Substitutions in a nanobody designed against a RelE/ParE family toxin

The target, a type II toxin-antitoxin system RelE/ParE family toxin from Thomasclavelia ramosa: MYMEESKYKVVITDQANEDIENILDYIDRNFYNPDINEKLVSMLETQVKTLSLFPEINRVRLVRKERDIRVAMLMNYLICYYIDYEKNTVNIIRVFHELEDYEYKLVVH

The starting binder, a nanobody of 122 residues: EVQLQASGGGFVQPGGSLRLSCAASGSTSGIYRIGWFRQAPGKEREFVSAIDLGSSGTSYYADSVKGRFTISRDNSKNTVYLQMNSLRAEDTATYYCAPAFSDSGDDGSVYWGQGTQVTVSS

The predicted pose of the binder on its target:
Amino acid sequence: MYMEESKYKVVITDQANEDIENILDYIDRNFYNPDINEKLVSMLETQVKTLSLFPEINRVRLVRKERDIRVAMLMNYLICYYIDYEKNTVNIIRVFHELEDYEYKLVVH
Amino acid sequence: EVQLQASGGGFVQPGGSLRLSCAASGSTSGIYRIGWFRQAPGKEREFVSAIDLGSSGTSYYADSVKGRFTISRDNSKNTVYLQMNSLRAEDTATYYCAPAFSDSGDDGSVYWGQGTQVTVSS
């Protein structure tokens, strides 16, 4: 009888939101095609849904401050996140361009 | 240990239909959800649909497939199906199925298997 549907809440940190805003601003300034931003936002929403249902779909890539950091790909961008199993949250902490050295730049506070 | 095998792919014209199967063998203990994912060449794997295996049987769909795809299960055969209607060129991909486990304190490696190819071309 007891059957719990496990669904993680996705939390986007202030820094990750800033990363996303900067990416959207960059695209808006450089490509003159609002469809690109609309596609990016739609794909981000799909990734958030995926992570809420299957947070472990992307393997652990590195460890910072005892957090297992996983990376989801989104177009030319990397969504860095970790899972908090006590709170049932997926914490998106950064979004980098794929050409950035995210291993060097990633800091977990 | 569970093994998930996806099958049923093929070639279809736009507007056509296919039904994919995800058959489970081995122990399904602890699996609470089975999902379909797809990966087109040069793209990352993306979520397509999922179904909860509990009493509710809740179904989930990516926005790009809502209204066109239907997920279902047959508990007597340990099989989950993905009925794909109104197929479009952008649905061309290798399709995979994967489990979600209720005891998720593990490192979380997902075994994807070989998948099944769906090609939608005129």

The site consisted mostly of target loops, with some helix and strand. At its centre lay the hydrophobic Leu53, Phe54 and Ile57, accompanied by the charged Glu56, Arg59 and Arg70 and by the target's amino-terminal segment. Residues are numbered sequentially along each chain, without an antibody numbering scheme. All structures and binding outcomes described here were computed, and none was measured.

The starting nanobody covered the hydrophobic patch with its framework residues Phe37, Phe47, Tyr60 and Trp112. Its three variable loops joined in, with Arg33 of CDR1, Ala50 of CDR2 and Ala100 of CDR3 all resting against target Phe54. This design was the first baseline, meaning the best design so far, from which each mutant was made and against which it was judged.

The predicted outcome of Gly35Ile was a large loss of binding. Binder Gly35, in CDR1, had made only glancing contact with target Phe54, and the mutant could not be placed on the target with confidence. Isoleucine is ordinarily a good partner for an aromatic ring, but several binder residues already surrounded this one, and there may have been no room for a branched side chain.

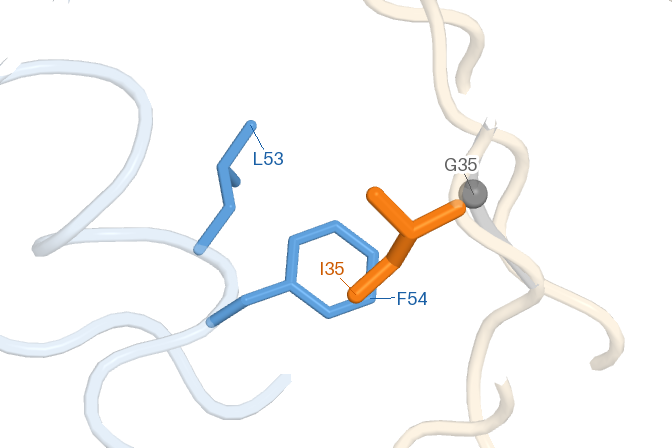
Gly35Ile laid onto the baseline pose near target Leu53 and Phe54, with the old residue in gray, the new side chain in orange and target residues in blue. Throughout, dashed lines are the polar contacts of just the one model drawn; the text counts only contacts that most of the models share.

Owing to Gly35Asp, the modelled complex weakened greatly. Again no reliable binding geometry emerged. Aspartate would have added both volume and a charge beside target Phe54, where a carboxylate would probably shed water without finding a polar partner.

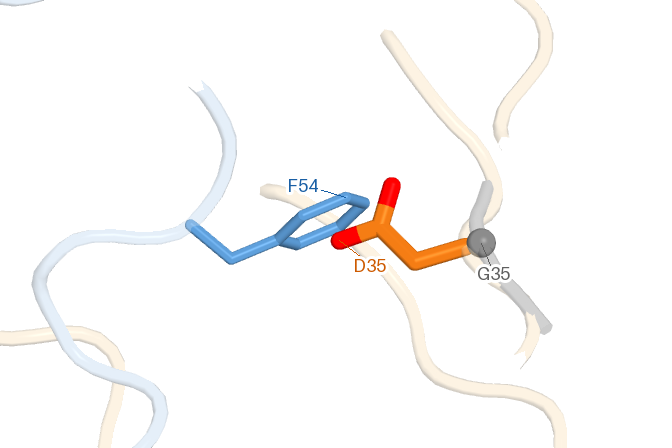
Gly35Asp laid onto the baseline pose beside target Phe54.

Predicted binding by the Gly35Phe mutant trailed far behind that of the baseline. A second ring might in principle have stacked with target Phe54, but the complex was left ill-defined. Since aliphatic, acidic and aromatic replacements had fared alike, the likely requirement was the small size of glycine or its backbone freedom.

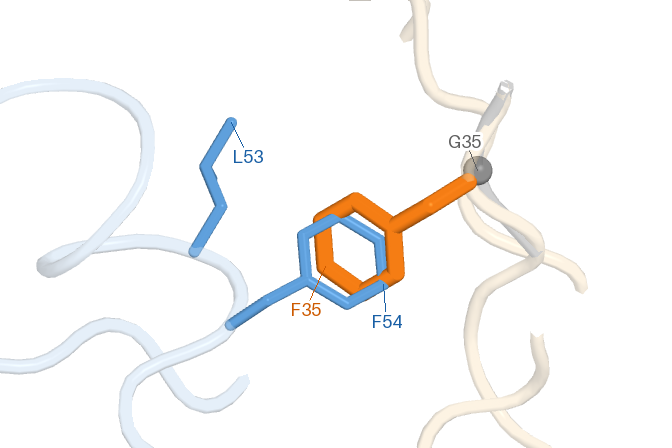
Gly35Phe superimposed on the baseline pose with target Leu53 and Phe54.

Gly108Ser and Ser109Gly on the binder brought predicted binding up from the baseline. In CDR3, Gly108 had brushed target Glu56 and Arg70, whereas Ser108 brushed Arg59. Position 109, formerly without a steady partner, now lay lightly along target Glu56, Ile57, Asn58 and Arg59.

The firmer gains were nearby. Binder Asp106 acquired a backbone hydrogen bond to target Arg70, and binder Asp107 settled against target Val60 with a hydrogen bond between their main chains. Moving the glycine along by one residue may have let the loop follow the target more closely, although neither substitution was tested alone. Both were carried forward in the new baseline.

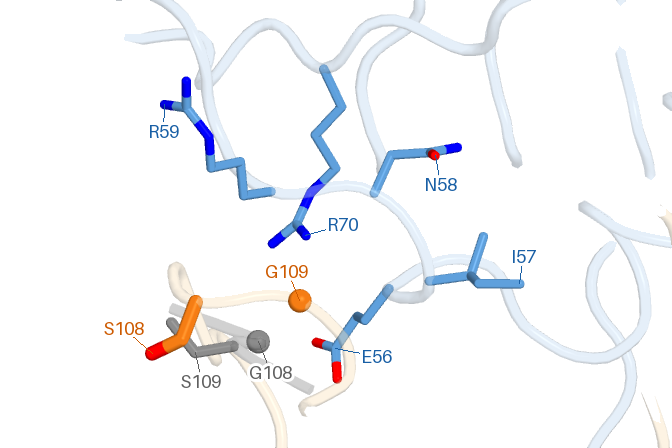
Gly108Ser and Ser109Gly with target Glu56, Ile57, Asn58, Arg59 and Arg70.

Ser56Phe appeared to leave predicted affinity far lower. Binder Ser56, in CDR2, had no persistent contact with the target, and the mutant had no dependable pose, so the contacts did not explain the loss. A large hydrophobic ring may have been ill-suited to the neighbourhood of the acidic target Glu5.

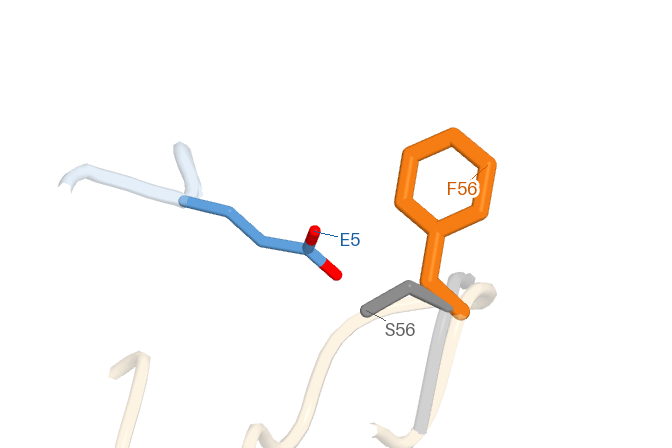
Ser56Phe laid onto the baseline pose near target Glu5.

The computed outcome of Ala100Phe was a severe loss of binding. The methyl group of binder Ala100 had fitted against target Phe54, while the mutant found no convincing placement. As at position 35, enlarging a small residue next to this ring probably took up space that the target needed.

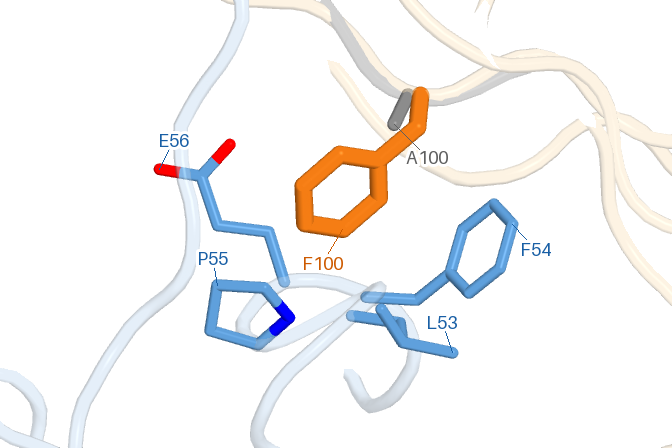
Ala100Phe superimposed on the baseline pose with target Leu53, Phe54, Pro55 and Glu56.

Owing to Asp106Tyr, the complex was predicted to weaken. The backbone hydrogen bond from binder position 106 to target Arg70 gave way to a marginal contact with target Glu56. Binder Asp107 left target Val60 for Arg59, losing its main-chain bond, and binder Val110 lost its own to target Ile57. The substitution thus seemed to rearrange a stretch of CDR3, with the neutral tyrosine offering little in return.

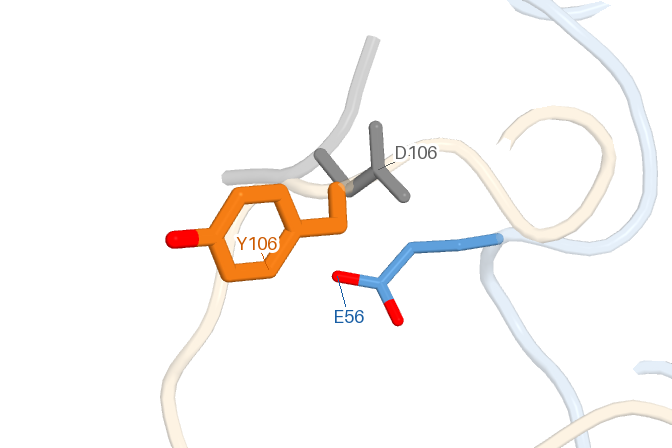
Asp106Tyr beside target Glu56.

Modelled binding by the Ser104Ala mutant fell far short of that of the baseline. Binder Ser104, in CDR3, had rested on target Tyr85, and with alanine the binding geometry became uncertain. Only a hydroxyl group had been removed. It may have supported the shape of the loop, but the contact alone did not account for so large an effect.

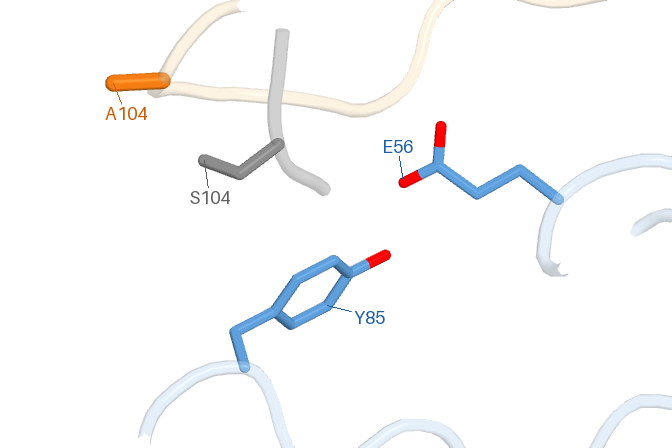
Ser104Ala laid onto the baseline pose with target Glu56 and Tyr85.

Arg33Leu and Gly109Asp on the binder sent predicted binding sharply down. Arg33 had lain against target Leu53 and Phe54 while hydrogen bonding to the Leu53 backbone, and Gly109 had skimmed the target loop from Glu56 to Arg59. The mutant could not be positioned reliably. Either the missing hydrogen bond donor or the new side chain at position 109 could have been responsible.

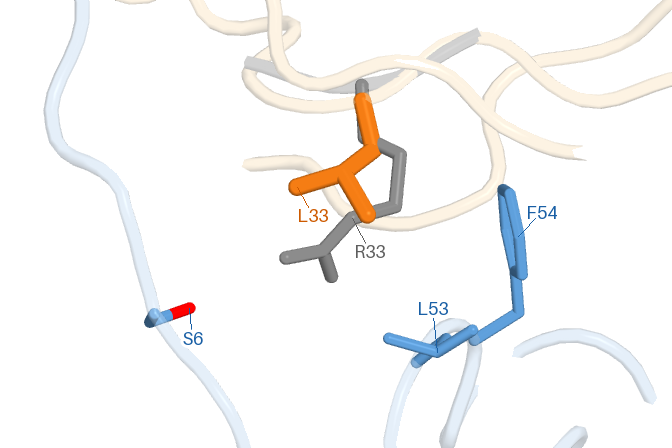
Arg33Leu from the double mutant, laid onto the baseline pose with target Ser6, Leu53 and Phe54.

Arg33Leu alone seemed to leave expected affinity much lower. It too gave no well-defined complex, so this substitution was sufficient for a large loss, while the effect of Gly109Asp remained unknown. Leucine can supply hydrophobic contact, as the stem of arginine does, but its side chain cannot bond to the backbone of target Leu53. The position probably needed both reach and a polar tip.

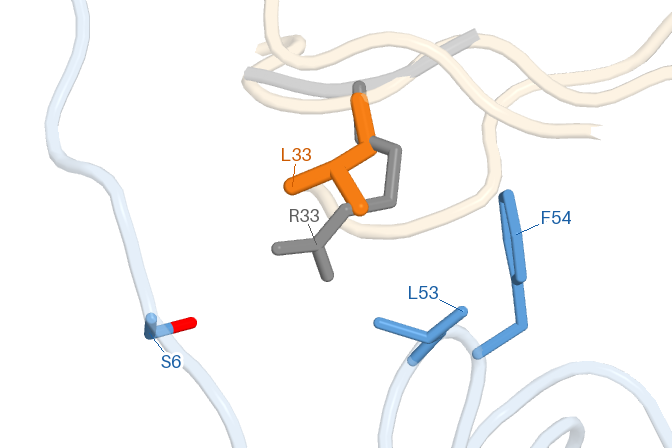
The single substitution Arg33Leu laid onto the baseline pose with target Ser6, Leu53 and Phe54.

The predicted outcome of Gly35Met with Ser56Tyr was a large loss of binding. Binder Gly35 had just reached target Phe54, binder Ser56 had lacked a steady partner, and no trustworthy pose was found for their replacements. The effects could not be separated, but the result agreed with the earlier losses on adding bulk at either position.

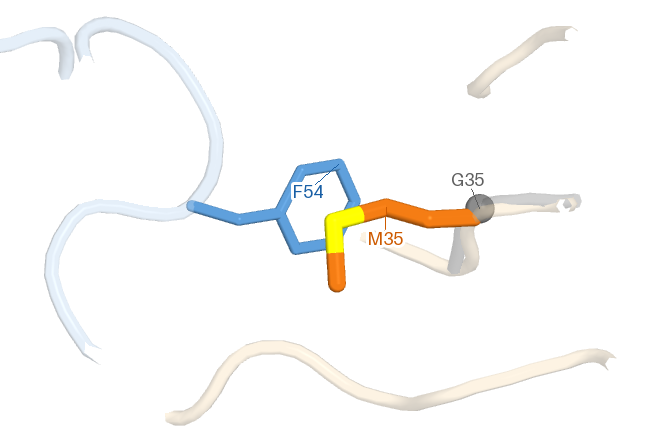
Gly35Met from the double mutant, superimposed on the baseline pose beside target Phe54.

Owing to Gly30Tyr, the computed complex weakened severely. Binder Gly30 had made no lasting contact with the target, and the placement of the mutant was uncertain, so the contacts offered no explanation. Glycine can adopt backbone angles that strain other residues, and CDR1 may have depended on this.

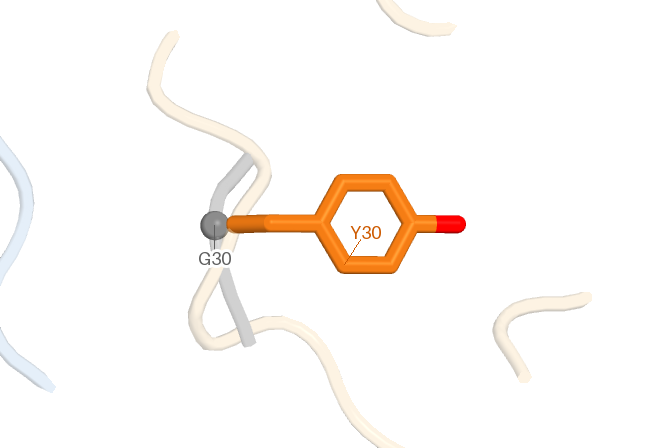
Gly30Tyr laid onto the baseline pose, with no target residue close enough to be drawn.

Predicted binding by the Asp106Arg mutant surpassed that of the baseline. Like tyrosine, arginine exchanged the backbone bond to target Arg70 for a light touch on target Glu56, and the links from binder Asp107 to target Val60 and from binder Val110 to target Ile57 were again lost. This time, however, binder Asp107 formed a salt bridge with target Arg70, binder Ser108 made a main-chain hydrogen bond with target Glu56, and binder Phe37 gained contact with target Thr50.

The shared losses could therefore not have decided the outcome by themselves. The compensating contacts, and perhaps a positive charge in place of a negative one near target Glu56, plausibly made the difference. Asp106Arg was carried forward.

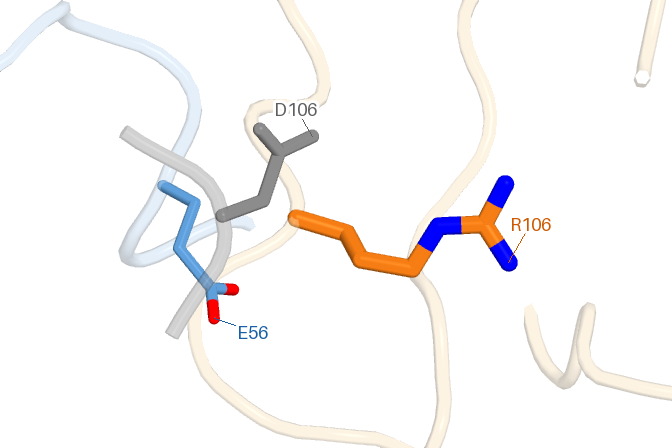
Asp106Arg beside target Glu56.

Phe101Tyr on the binder moved predicted binding up from this baseline. Phe101 of CDR3 had no regular partner, and tyrosine only grazed target Glu56. Elsewhere, binder Thr28 and Ile31 closed onto target Tyr2, and binder Arg106 gained a backbone hydrogen bond to Glu56. The newly acquired salt bridge of binder Asp107 and main-chain bond of binder Ser108 disappeared, as did a bond from binder Arg33 to the backbone of target Ser6. The added hydroxyl may have suited the polar surroundings and shifted the seating of the nanobody, although no single contact explained the gain. Phe101Tyr joined the baseline.

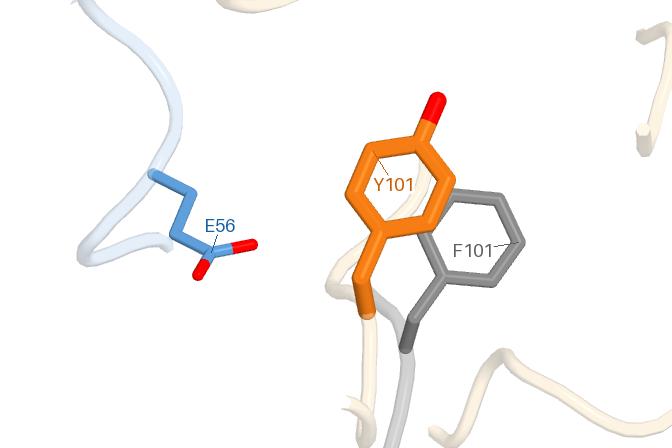
Phe101Tyr beside target Glu56.

Arg33Thr with Gly54Val appeared to leave modelled affinity far lower. Binder Arg33 had engaged target Leu53 and Phe54, while binder Gly54, in CDR2, had lightly met target Tyr2, Met3 and Glu4. The mutant had no credible bound arrangement. Threonine was probably too short to replace the arginine, in keeping with the leucine result, but valine could also have crowded the target's amino terminus.

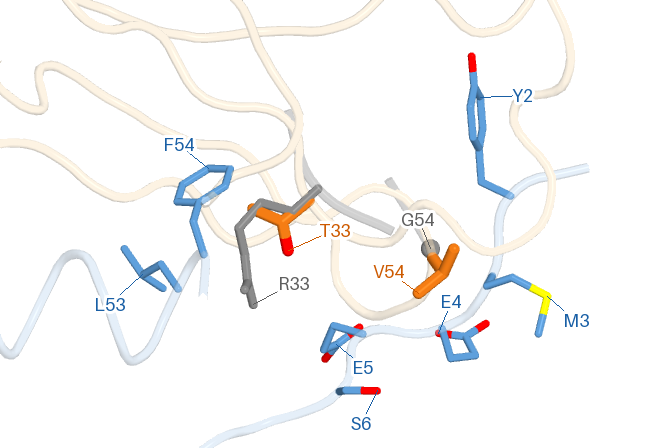
Arg33Thr and Gly54Val laid onto the baseline pose with target Tyr2 through Ser6, Leu53 and Phe54.

The expected outcome of Tyr101Lys with Arg106Lys was a loss of binding. Binder Lys101 grazed target Glu56 much as tyrosine had. Position 106 gave up backbone hydrogen bonds to target Glu56 and Arg70, and instead lay against target Val60, bonded to its main chain and formed a salt bridge with target Asp68. Meanwhile binder Ser104 left target Tyr85, binder Gly105 lost its backbone bond to Glu56, and binder Asn75 parted from target Tyr2. An attractive new ion pair apparently did not repay these scattered losses, for which neither substitution could be singled out.

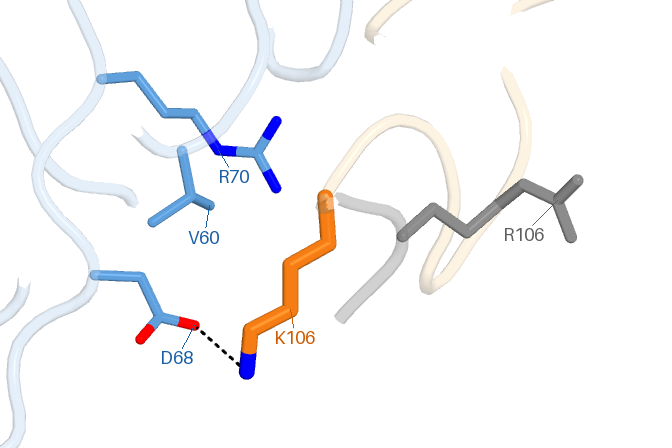
Arg106Lys with target Val60, Asp68 and Arg70, the baseline binder being laid onto the mutant's pose.

Owing to Ile31Val, the predicted complex weakened. Binder Ile31 had leaned on target Tyr2, whereas valine, one carbon smaller, made no steady contact. Binder Asn75 also lost touch with that ring, and the return of the bond from binder Arg33 to the target Ser6 backbone did not make up the difference. The extra reach of isoleucine probably helped hold the target's amino-terminal segment.

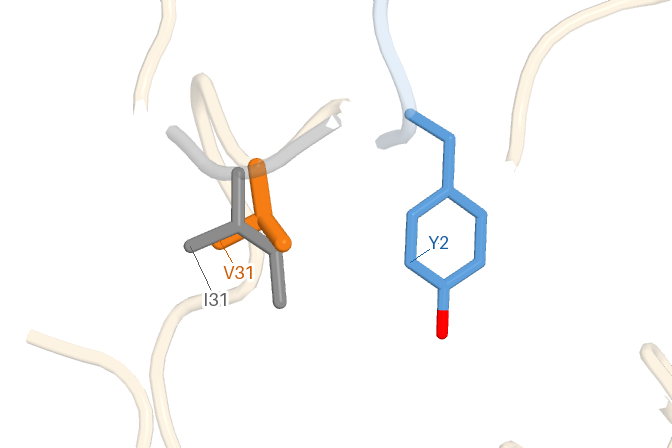
Ile31Val beside target Tyr2.

Asp107Gly on the binder left predicted binding about level with the baseline. Glycine kept the main-chain hydrogen bond with target Val60, which requires no side chain. It gave up the packing against Val60, but also removed a negative charge close to target Asp68, and these effects may have cancelled. The substitution was not carried forward.

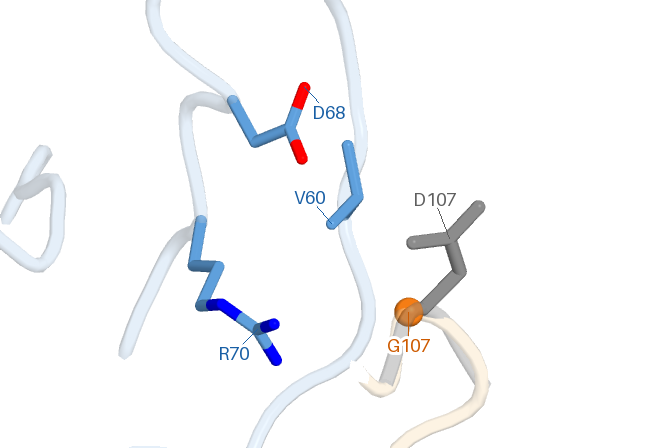
Asp107Gly with target Val60, Asp68 and Arg70.

Asp103Thr seemed to leave computed affinity about where it was. Both residues at this CDR3 position made only faint contact with target Glu56, suggesting that neither the charge nor the shape of the side chain mattered much. The baseline kept Asp103.

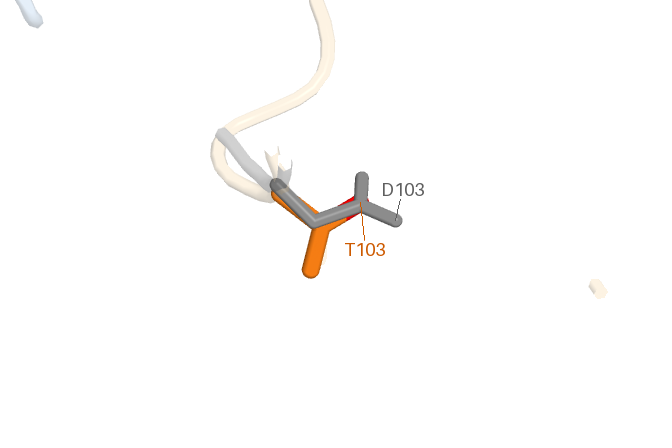
Asp103Thr, with no target residue close enough to be drawn.

The best design overall combined Phe101Tyr, Asp106Arg, Gly108Ser and Ser109Gly, all in CDR3. It was predicted to bind far better than the starting nanobody, and its interface was modelled with confidence.

Its sequence: EVQLQASGGGFVQPGGSLRLSCAASGSTSGIYRIGWFRQAPGKEREFVSAIDLGSSGTSYYADSVKGRFTISRDNSKNTVYLQMNSLRAEDTATYYCAPAYSDSGRDSGVYWGQGTQVTVSS

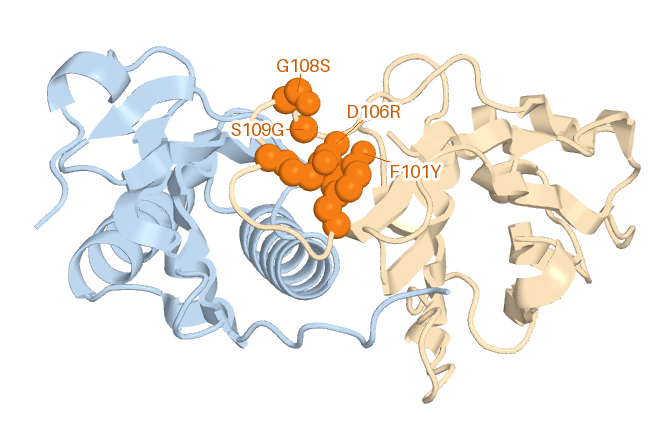
The whole final complex, with the target in pale blue, the binder in pale orange and the side chains that differ from the start as orange spheres.

The predictions favored a binder that enclosed target Leu53, Phe54 and Ile57 without crowding them. Binder Phe37, Phe47, Ala50, Tyr60, Val110 and Trp112 supplied hydrophobic cover, although none was varied. Beside target Phe54, the preferred binder residues were small, glycine at 35 and alanine at 100, while position 33 favored arginine, able both to lie on the patch and to bond to its backbone.

Around this centre, the predictions favored a CDR3 that met target Glu56, Ile57, Val60 and Arg70 largely through backbone hydrogen bonds. Its preferred residues were tyrosine at 101, serine at 104, arginine at 106 and the serine-glycine pair at 108 and 109, while positions 103 and 107 each tolerated the one replacement tried. Target Tyr2 provided a further anchor, with isoleucine preferred to valine at binder position 31. The changes to avoid, by these predictions, were added bulk at binder positions 30, 35, 56 and 100, replacement of binder Arg33, and removal of the hydroxyl from binder Ser104.